The starting design was a 126-residue nanobody that laid CDR2 and CDR3 across an alanine-rich, helical face of a DUF1542 domain-containing protein from Carnobacteriaceae bacterium zg-84. All structures and binding effects here were computed, not measured.

Target sequence: MKSNAKQDIDTAAEKAKEAIDNSDLPEDVKTKAKDAVEKAKEAAKQAIDNATTDADVNTEKKLVNKR

Starting nanobody: QVQLVESGGGLVQAGGSLRLSCAASGRTDDIATVGWFRQAPGKEREIVGAINSLLDITYYADSVRGRVTISRDYAQNTVYLQMNSLKPEDTAVYYCAAQTIDNIGNPYYLSAYAYWGQGTQVTVSS

Computed backbone of the complex, before any changes:
Amino acid sequence: MKSNAKQDIDTAAEKAKEAIDNSDLPEDVKTKAKDAVEKAKEAAKQAIDNATTDADVNTEKKLVNKR
Amino acid sequence: QVQLVESGGGLVQAGGSLRLSCAASGRTDDIATVGWFRQAPGKEREIVGAINSLLDITYYADSVRGRVTISRDYAQNTVYLQMNSLKPEDTAVYYCAAQTIDNIGNPYYLSAYAYWGQGTQVTVSS
């Protein structure tokens, strides 16, 4: 349960970093943006851990992209 | 600096729906996470949900599970909180708040948010 959600977070973080790398941004801006992605990844994993029950994991699994 | 302004509050009957807006201005490219919190009379401010734009992830409190949706309009720098099946216990002042890319923390914790709006009142009548 939690390991699948954390895998999804890892995948999202790698996709975001790839998009940054493919952008026209200056290299120092890319570095700052990728660092922010890593921090967001760790915050998301911490949120999953703090949500801690099978019911609370459903909140993270229902992560909803914009419709 | 980032400024946040909530709107869309009002009076609604139980079972009804309401959409709140959080309009961001200033250095909006610095915003990483927008959170929605609420404070009912006599209670502490509590998380409703949040959205992180870097990972496109949304978070919800158990108390609102299945009844709210957070979404984003990137062109207008606006985050929405759609609330359905409203109950009298949803009556509160609703606040939006923001974390910046330099200060990202746990989306559920009030202390992780540096910028706050002034709030919008939602009242749900029986």

Numbering runs sequentially along each chain, with no antibody scheme. In CDR2, Leu54 rested on target Ala36, Val37 and Ala40, Leu55 on Ala12, Ala13 and Ala40, Ile57 on Leu63, and Tyr59 on Ala44 and Ala47. In CDR3, Ile101 lay against target Lys32 and Ala36, Ile104 against Ala36, Lys39 and Ala40, and Pro107 and Tyr108 against Ala47. Binder Asp102 formed a salt bridge with target Lys32, and binder Tyr109 hydrogen-bonded to target Asn50. Each variant was built on the best design so far, the baseline, and compared with it.

Engineered into the starting design, asparagine 52 to valine and tyrosine 59 to isoleucine tightened predicted binding, and both were kept. Val52 only grazed target Ala40, as asparagine had, while Ile59 held target Ala44 and released Ala47. The binder shifted, pulling Ile101 away but bringing Asn106, Pro107 and Tyr108 onto target Gln46, Ala43 and Asn50, respectively. Removing the bulky ring may have let that part of CDR3 settle closer.

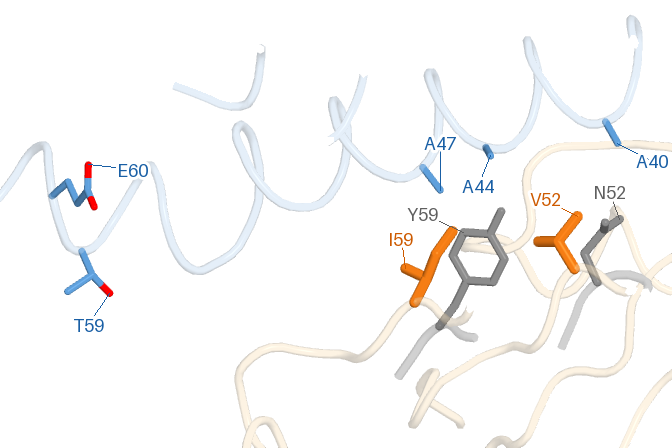
Tyrosine 59 to isoleucine and asparagine 52 to valine near target Ala40, Ala44 and Ala47, with old side chains gray, new ones orange and target residues blue. In every panel, a dashed line is a polar contact in that particular model; the description keeps to bonds found in a majority of the models.

By the model's reckoning, proline 107 to arginine with tyrosine 109 to aspartate made a far weaker binder than the baseline. Pro107 had covered target Ala43 and Ala47, and Tyr109 had bonded to target Asn50, but the variant could not be placed reliably. Alanine methyl groups offer a charge no partner, which may have counted against arginine.

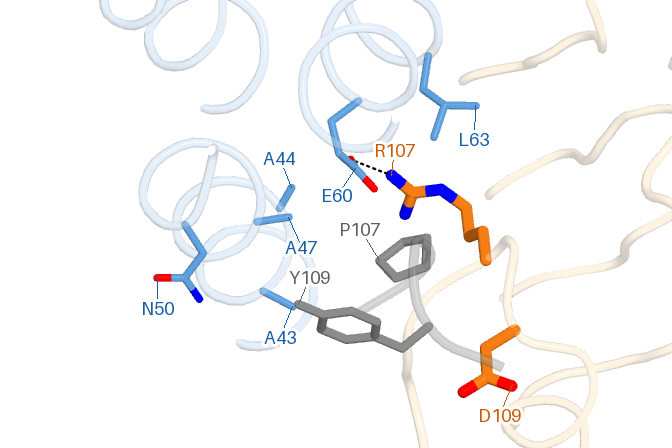
Proline 107 to arginine and tyrosine 109 to aspartate, with target Ala43, Ala47 and Asn50.

With isoleucine 57 to asparagine and proline 107 to tryptophan introduced, predicted affinity fell steeply. No trustworthy complex emerged. In the baseline, Ile57 sat against target Ile9, a greasy neighbor for a polar amide, and tryptophan may have been too large for the proline's place.

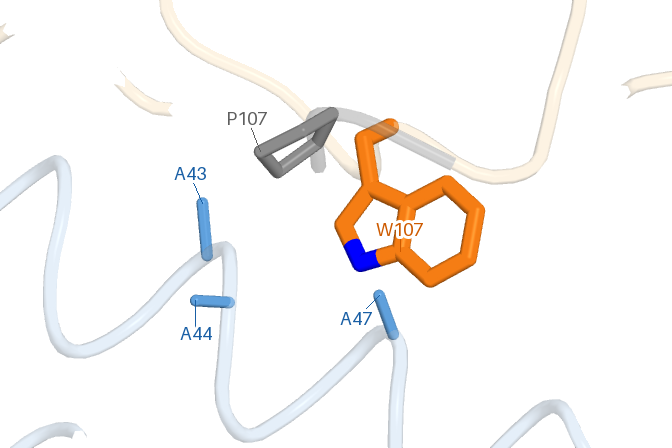
Proline 107 to tryptophan, beside target Ala43, Ala44 and Ala47.

When valine 52 to asparagine and tyrosine 108 to aspartate were modeled, the complex was destabilized. Position 52 still just brushed target Ala40. Tyr108 had spanned target Ala47, Asn50 and Asp54, hydrogen-bonding to the last, whereas aspartate reached only Ala47. A short acid covers less surface and might also be repelled by target Asp54.

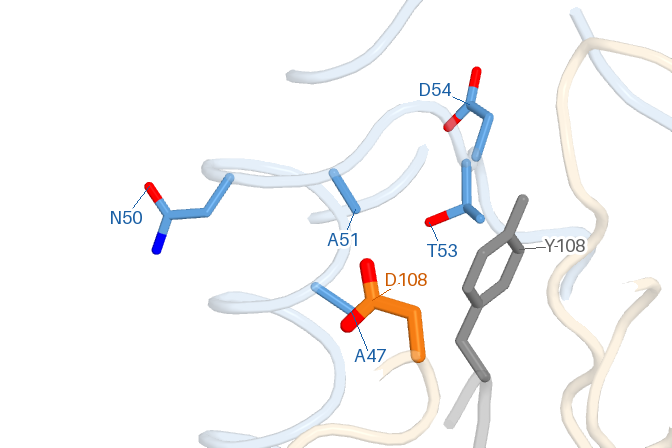
Tyrosine 108 to aspartate, with target Ala47, Asn50 and Asp54.

Once isoleucine 57 to phenylalanine and proline 107 to phenylalanine went in, the nanobody became a much weaker predicted binder. It had no dependable placement, so nothing showed what replaced the contacts with target Ile9, Ala43 and Ala47. Both new side chains were nonpolar, suggesting that shape, or proline's hold on the loop, mattered as well as greasiness.

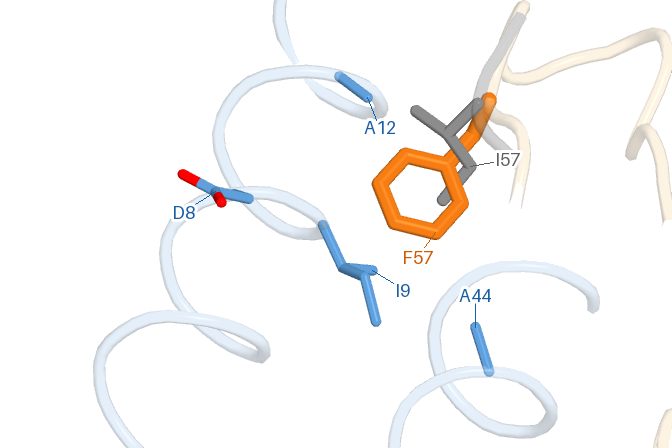
Isoleucine 57 to phenylalanine, near target Asp8, Ile9 and Ala12.

With leucine 54 to phenylalanine and glycine 105 to aspartate, computed affinity dropped sharply. Leu54 had fitted against target Ala36, Val37 and Ala40, while Gly105 had hardly met target Ala43. The new binding mode was uncertain, so crowding by the rigid ring was only a plausible explanation.

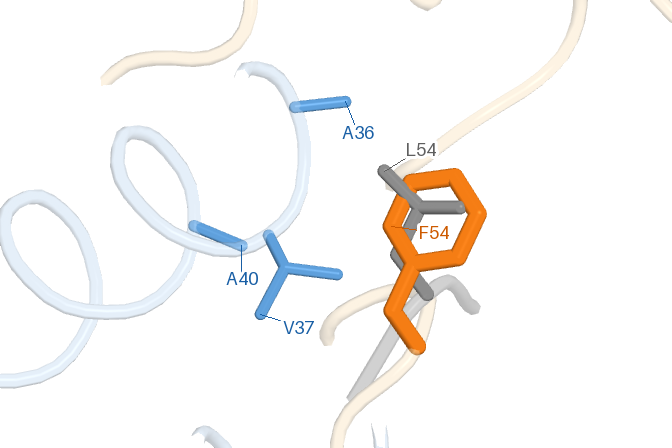
Leucine 54 to phenylalanine, with target Ala36, Val37 and Ala40.

Built into the baseline, isoleucine 57 to methionine and glycine 105 to proline loosened predicted binding. Met57 reached target Asp8 and Ala12 as well as Ile9, and Pro105 remained at the fringe of target Ala43. In the shifted complex, binder Asn106 gained a hydrogen bond to the backbone of target Ala47, but binder Asp102 lost its salt bridge. That loss, or strain from proline, may have outweighed the gains.

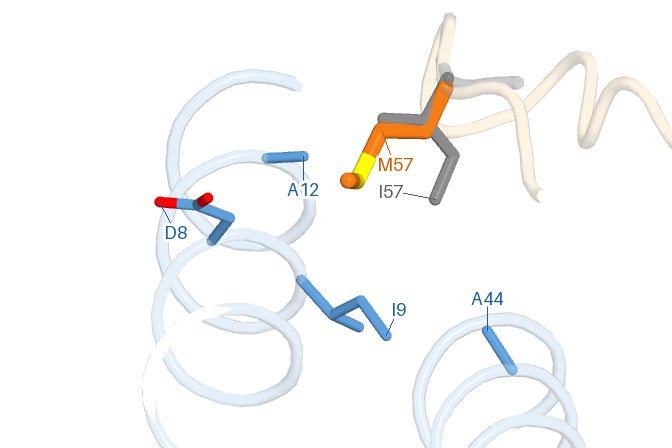
Isoleucine 57 to methionine, beside target Asp8, Ile9 and Ala12.

The variant with isoleucine 57 to arginine and tyrosine 108 to aspartate was, by the model's reckoning, weaker than the baseline. Arg57 kept target Ile9, added Ala12 and made a salt bridge to Asp8. Asp108, however, only skimmed target Ala47 and Asn50 and lost Asp54. The new ion pair apparently could not make up for the missing ring.

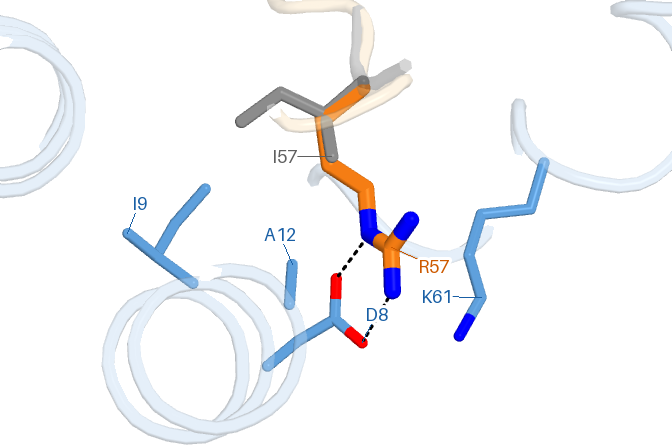
Isoleucine 57 to arginine near target Asp8, Ile9 and Ala12, with the old binder overlaid on the new pose.

With isoleucine 59 to tyrosine and aspartate 102 to glutamine introduced, expected affinity fell. Tyr59 regained target Ala47 and hydrogen-bonded to the backbone of Ala44, but neutral Gln102 let go of target Lys32. The CDR3 contacts gained in the first variant also vanished, supporting the idea that tyrosine here propped that loop away.

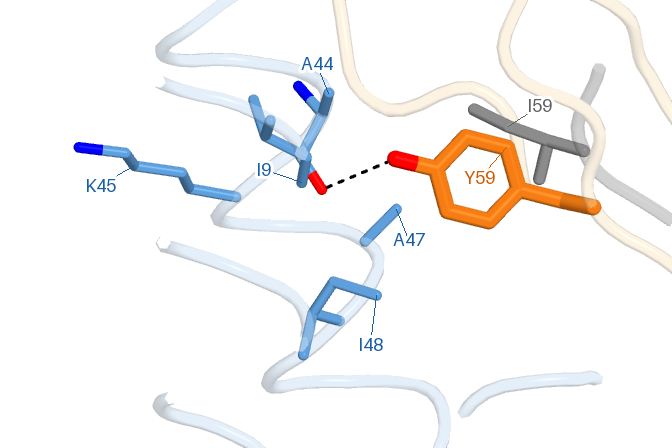
Isoleucine 59 to tyrosine, with target Ala44, Ala47 and Ile48.

When leucine 54 to tyrosine and tyrosine 108 to arginine were modeled, the complex was strongly destabilized. The edits disturbed both the aliphatic contact around target Val37 and the aromatic cover over target Ala47 and Asn50. With no credible arrangement to inspect, the blame could not be divided.

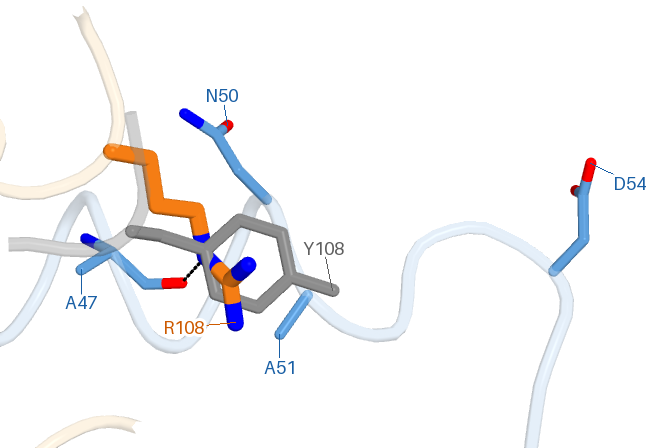
Tyrosine 108 to arginine, near target Ala47, Asn50 and Asp54.

Once glycine 105 to glutamate and tyrosine 108 to tryptophan were introduced, the nanobody became a tighter predicted binder and the new baseline. Glu105, like glycine, scarcely reached target Ala43. Trp108 gave up the hydrogen bond to target Asp54 but lay across Ala47, Asn50 and now Ala51. The binder resettled, with Ile59 reaching target Ile48 and Asn106 bonding to the backbone of target Ala47. A broad indole plausibly suited this flat stretch of helix, though neither edit was tested alone.

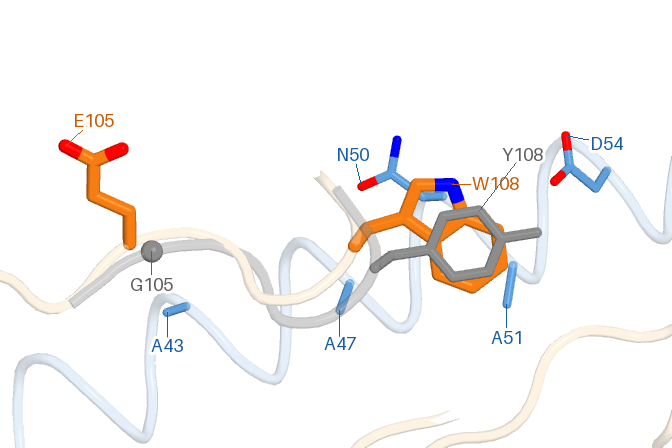
Tyrosine 108 to tryptophan and glycine 105 to glutamate, with target Ala43, Ala47, Asn50 and Ala51.

With threonine 58 to proline and isoleucine 59 to tyrosine, predicted affinity fell a long way. Position 58 had no lasting target contact either way, though proline could have distorted the backbone. Tyr59 traded target Ile48 for Ala47 and a bond to the Ala44 backbone, while the bond to the Ala47 backbone passed from binder Asn106 to Trp108. Again, tyrosine's extra hydrogen bond came with no net benefit.

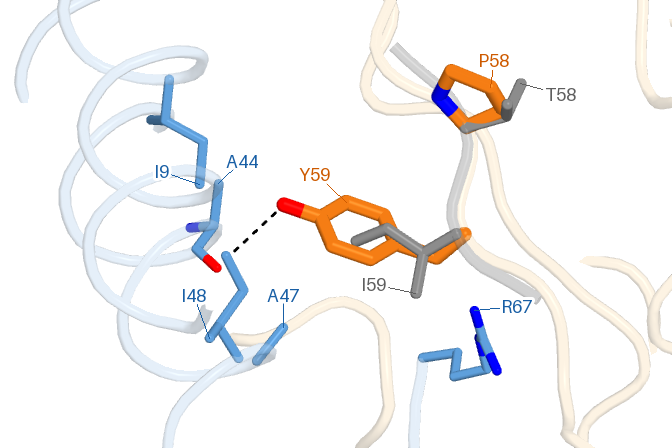
Isoleucine 59 to tyrosine and threonine 58 to proline near target Ala44, Ala47 and Ile48, with the old binder overlaid on the new pose.

Engineered into the baseline, serine 53 to leucine and isoleucine 101 to lysine tightened predicted binding, and both were carried forward. Neither residue at position 53 engaged the target consistently, and Lys101 merely grazed target Ala36, where isoleucine had sat firmly. The contacts did not explain this gain.

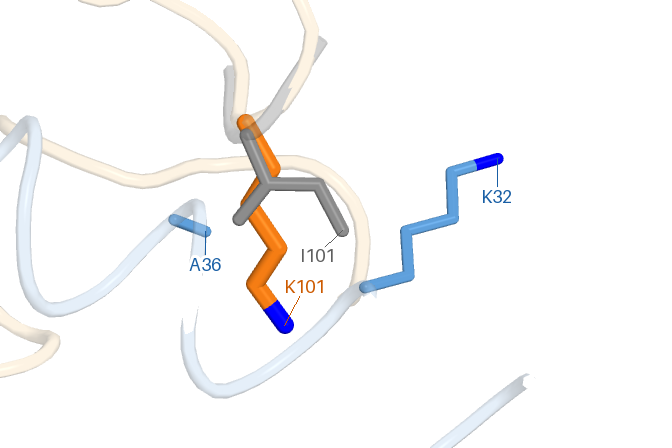
Isoleucine 101 to lysine, beside target Lys32 and Ala36.

By the model's reckoning, valine 52 to phenylalanine with asparagine 106 to proline gave a far weaker binder. Phe52 pressed on target Ala43 and Ala44, where valine had made only glancing contact with the helix, but binder Ile59 lost target Ala44 and Ile48. Pro106 kept target Gln46 but lacked asparagine's hydrogen bonds to target Asn50 and the Ala47 backbone. The ring may have acted as a wedge just as a polar anchor was removed.

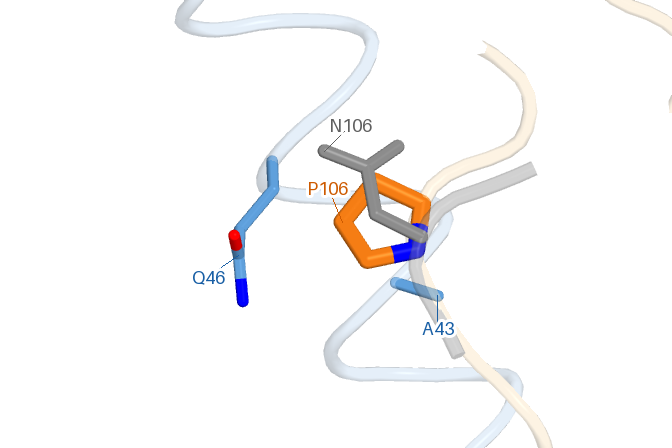
Asparagine 106 to proline near target Ala43 and Gln46, with the old binder overlaid on the new pose.

With leucine 54 to methionine and glutamate 105 to isoleucine introduced, computed affinity held about steady, and the baseline stayed. Met54 kept target Ala36 and exchanged Ala40 for Val37, while position 105 still only brushed target Ala43. Flexible methionine seemed a fair substitute for leucine, and the glutamate's charge looked dispensable.

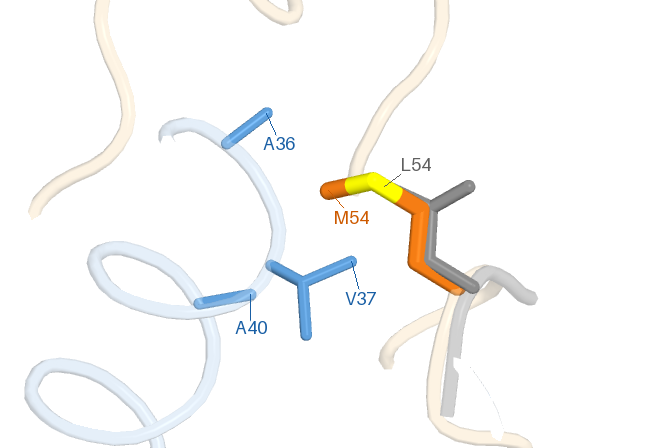
Leucine 54 to methionine, with target Ala36, Val37 and Ala40.

When leucine 55 to valine and tryptophan 108 to phenylalanine were modeled, the complex was greatly destabilized. Leu55 had bridged two helices through target Ala12, Ala13 and Ala40, whereas valine reached only Ala13. Phe108 lost target Asn50, and binder Asn106 lost its hydrogen bonds. Both edits shrank side chains, probably a costly move against alanines, which cannot extend to fill a gap.

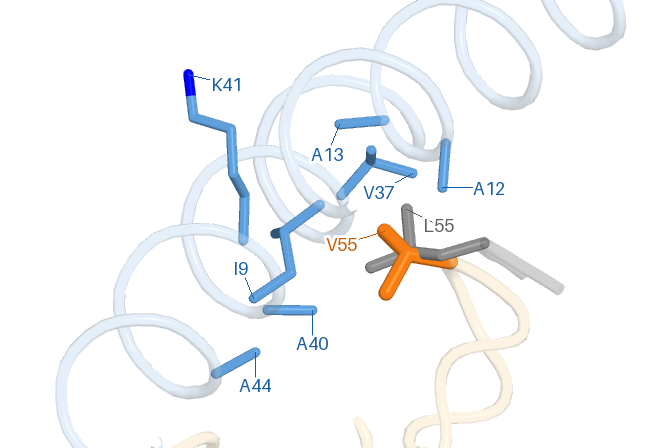
Leucine 55 to valine, near target Ala12, Ala13 and Ala40.

Once leucine 54 to methionine and asparagine 106 to histidine went in, the nanobody became a far weaker predicted binder, with no convincing bound structure. Methionine had been tolerated alongside a different edit, so suspicion fell on histidine, whose ring may not reproduce the amide's bonds to target Ala47 and Asn50.

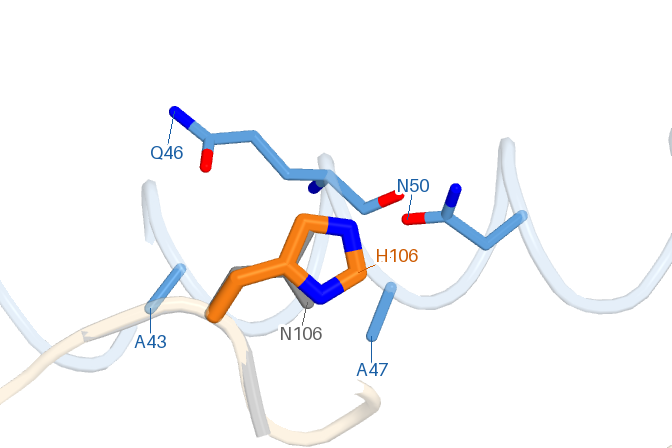
Asparagine 106 to histidine near target Gln46, Ala47 and Asn50, with the variant overlaid on the earlier design's pose.

The best design overall carried Val52, Leu53, Ile59, Lys101, Glu105 and Trp108. It was predicted to bind far better than the start, through a confidently modeled interface.

Final nanobody: QVQLVESGGGLVQAGGSLRLSCAASGRTDDIATVGWFRQAPGKEREIVGAIVLLLDITIYADSVRGRVTISRDYAQNTVYLQMNSLKPEDTAVYYCAAQTKDNIENPWYLSAYAYWGQGTQVTVSS

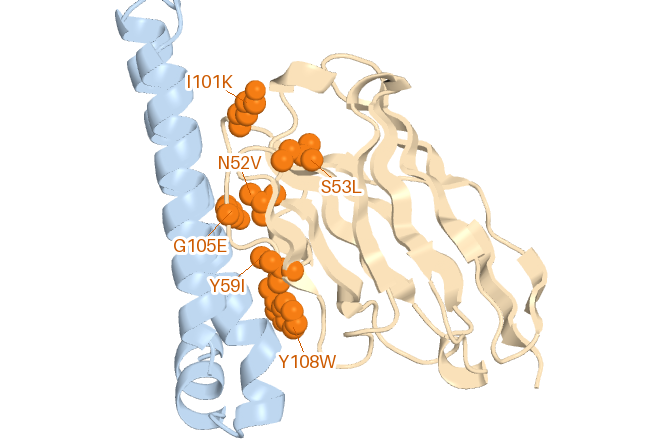
The whole final complex, with the target pale blue, the binder pale orange and side chains that differ from the start as orange spheres.

For this target, the predictions favored aliphatic CDR2 side chains matched to a shallow surface: leucine or possibly methionine at 54, leucine at 55 to span the helices, and isoleucines at 57 and 59 against target Ile9 and Ile48. In CDR3, they favored Asn106 for its hydrogen bonds, compact Pro107 over target Ala43 and Ala47, and broad Trp108 over target Ala47, Asn50 and Ala51. Binder Ile104, never edited, and Tyr109, bonded to target Asn50, completed the interface, while binder position 105 appeared more forgiving.

Because edits came in pairs, these single-position preferences remain inferences. The predictions favored avoiding aromatic rings at binder positions 52, 54, 57, 59 and 107, a charge or a smaller ring at 108, a shorter side chain at 55, and new polar contacts gained at the expense of the existing fit.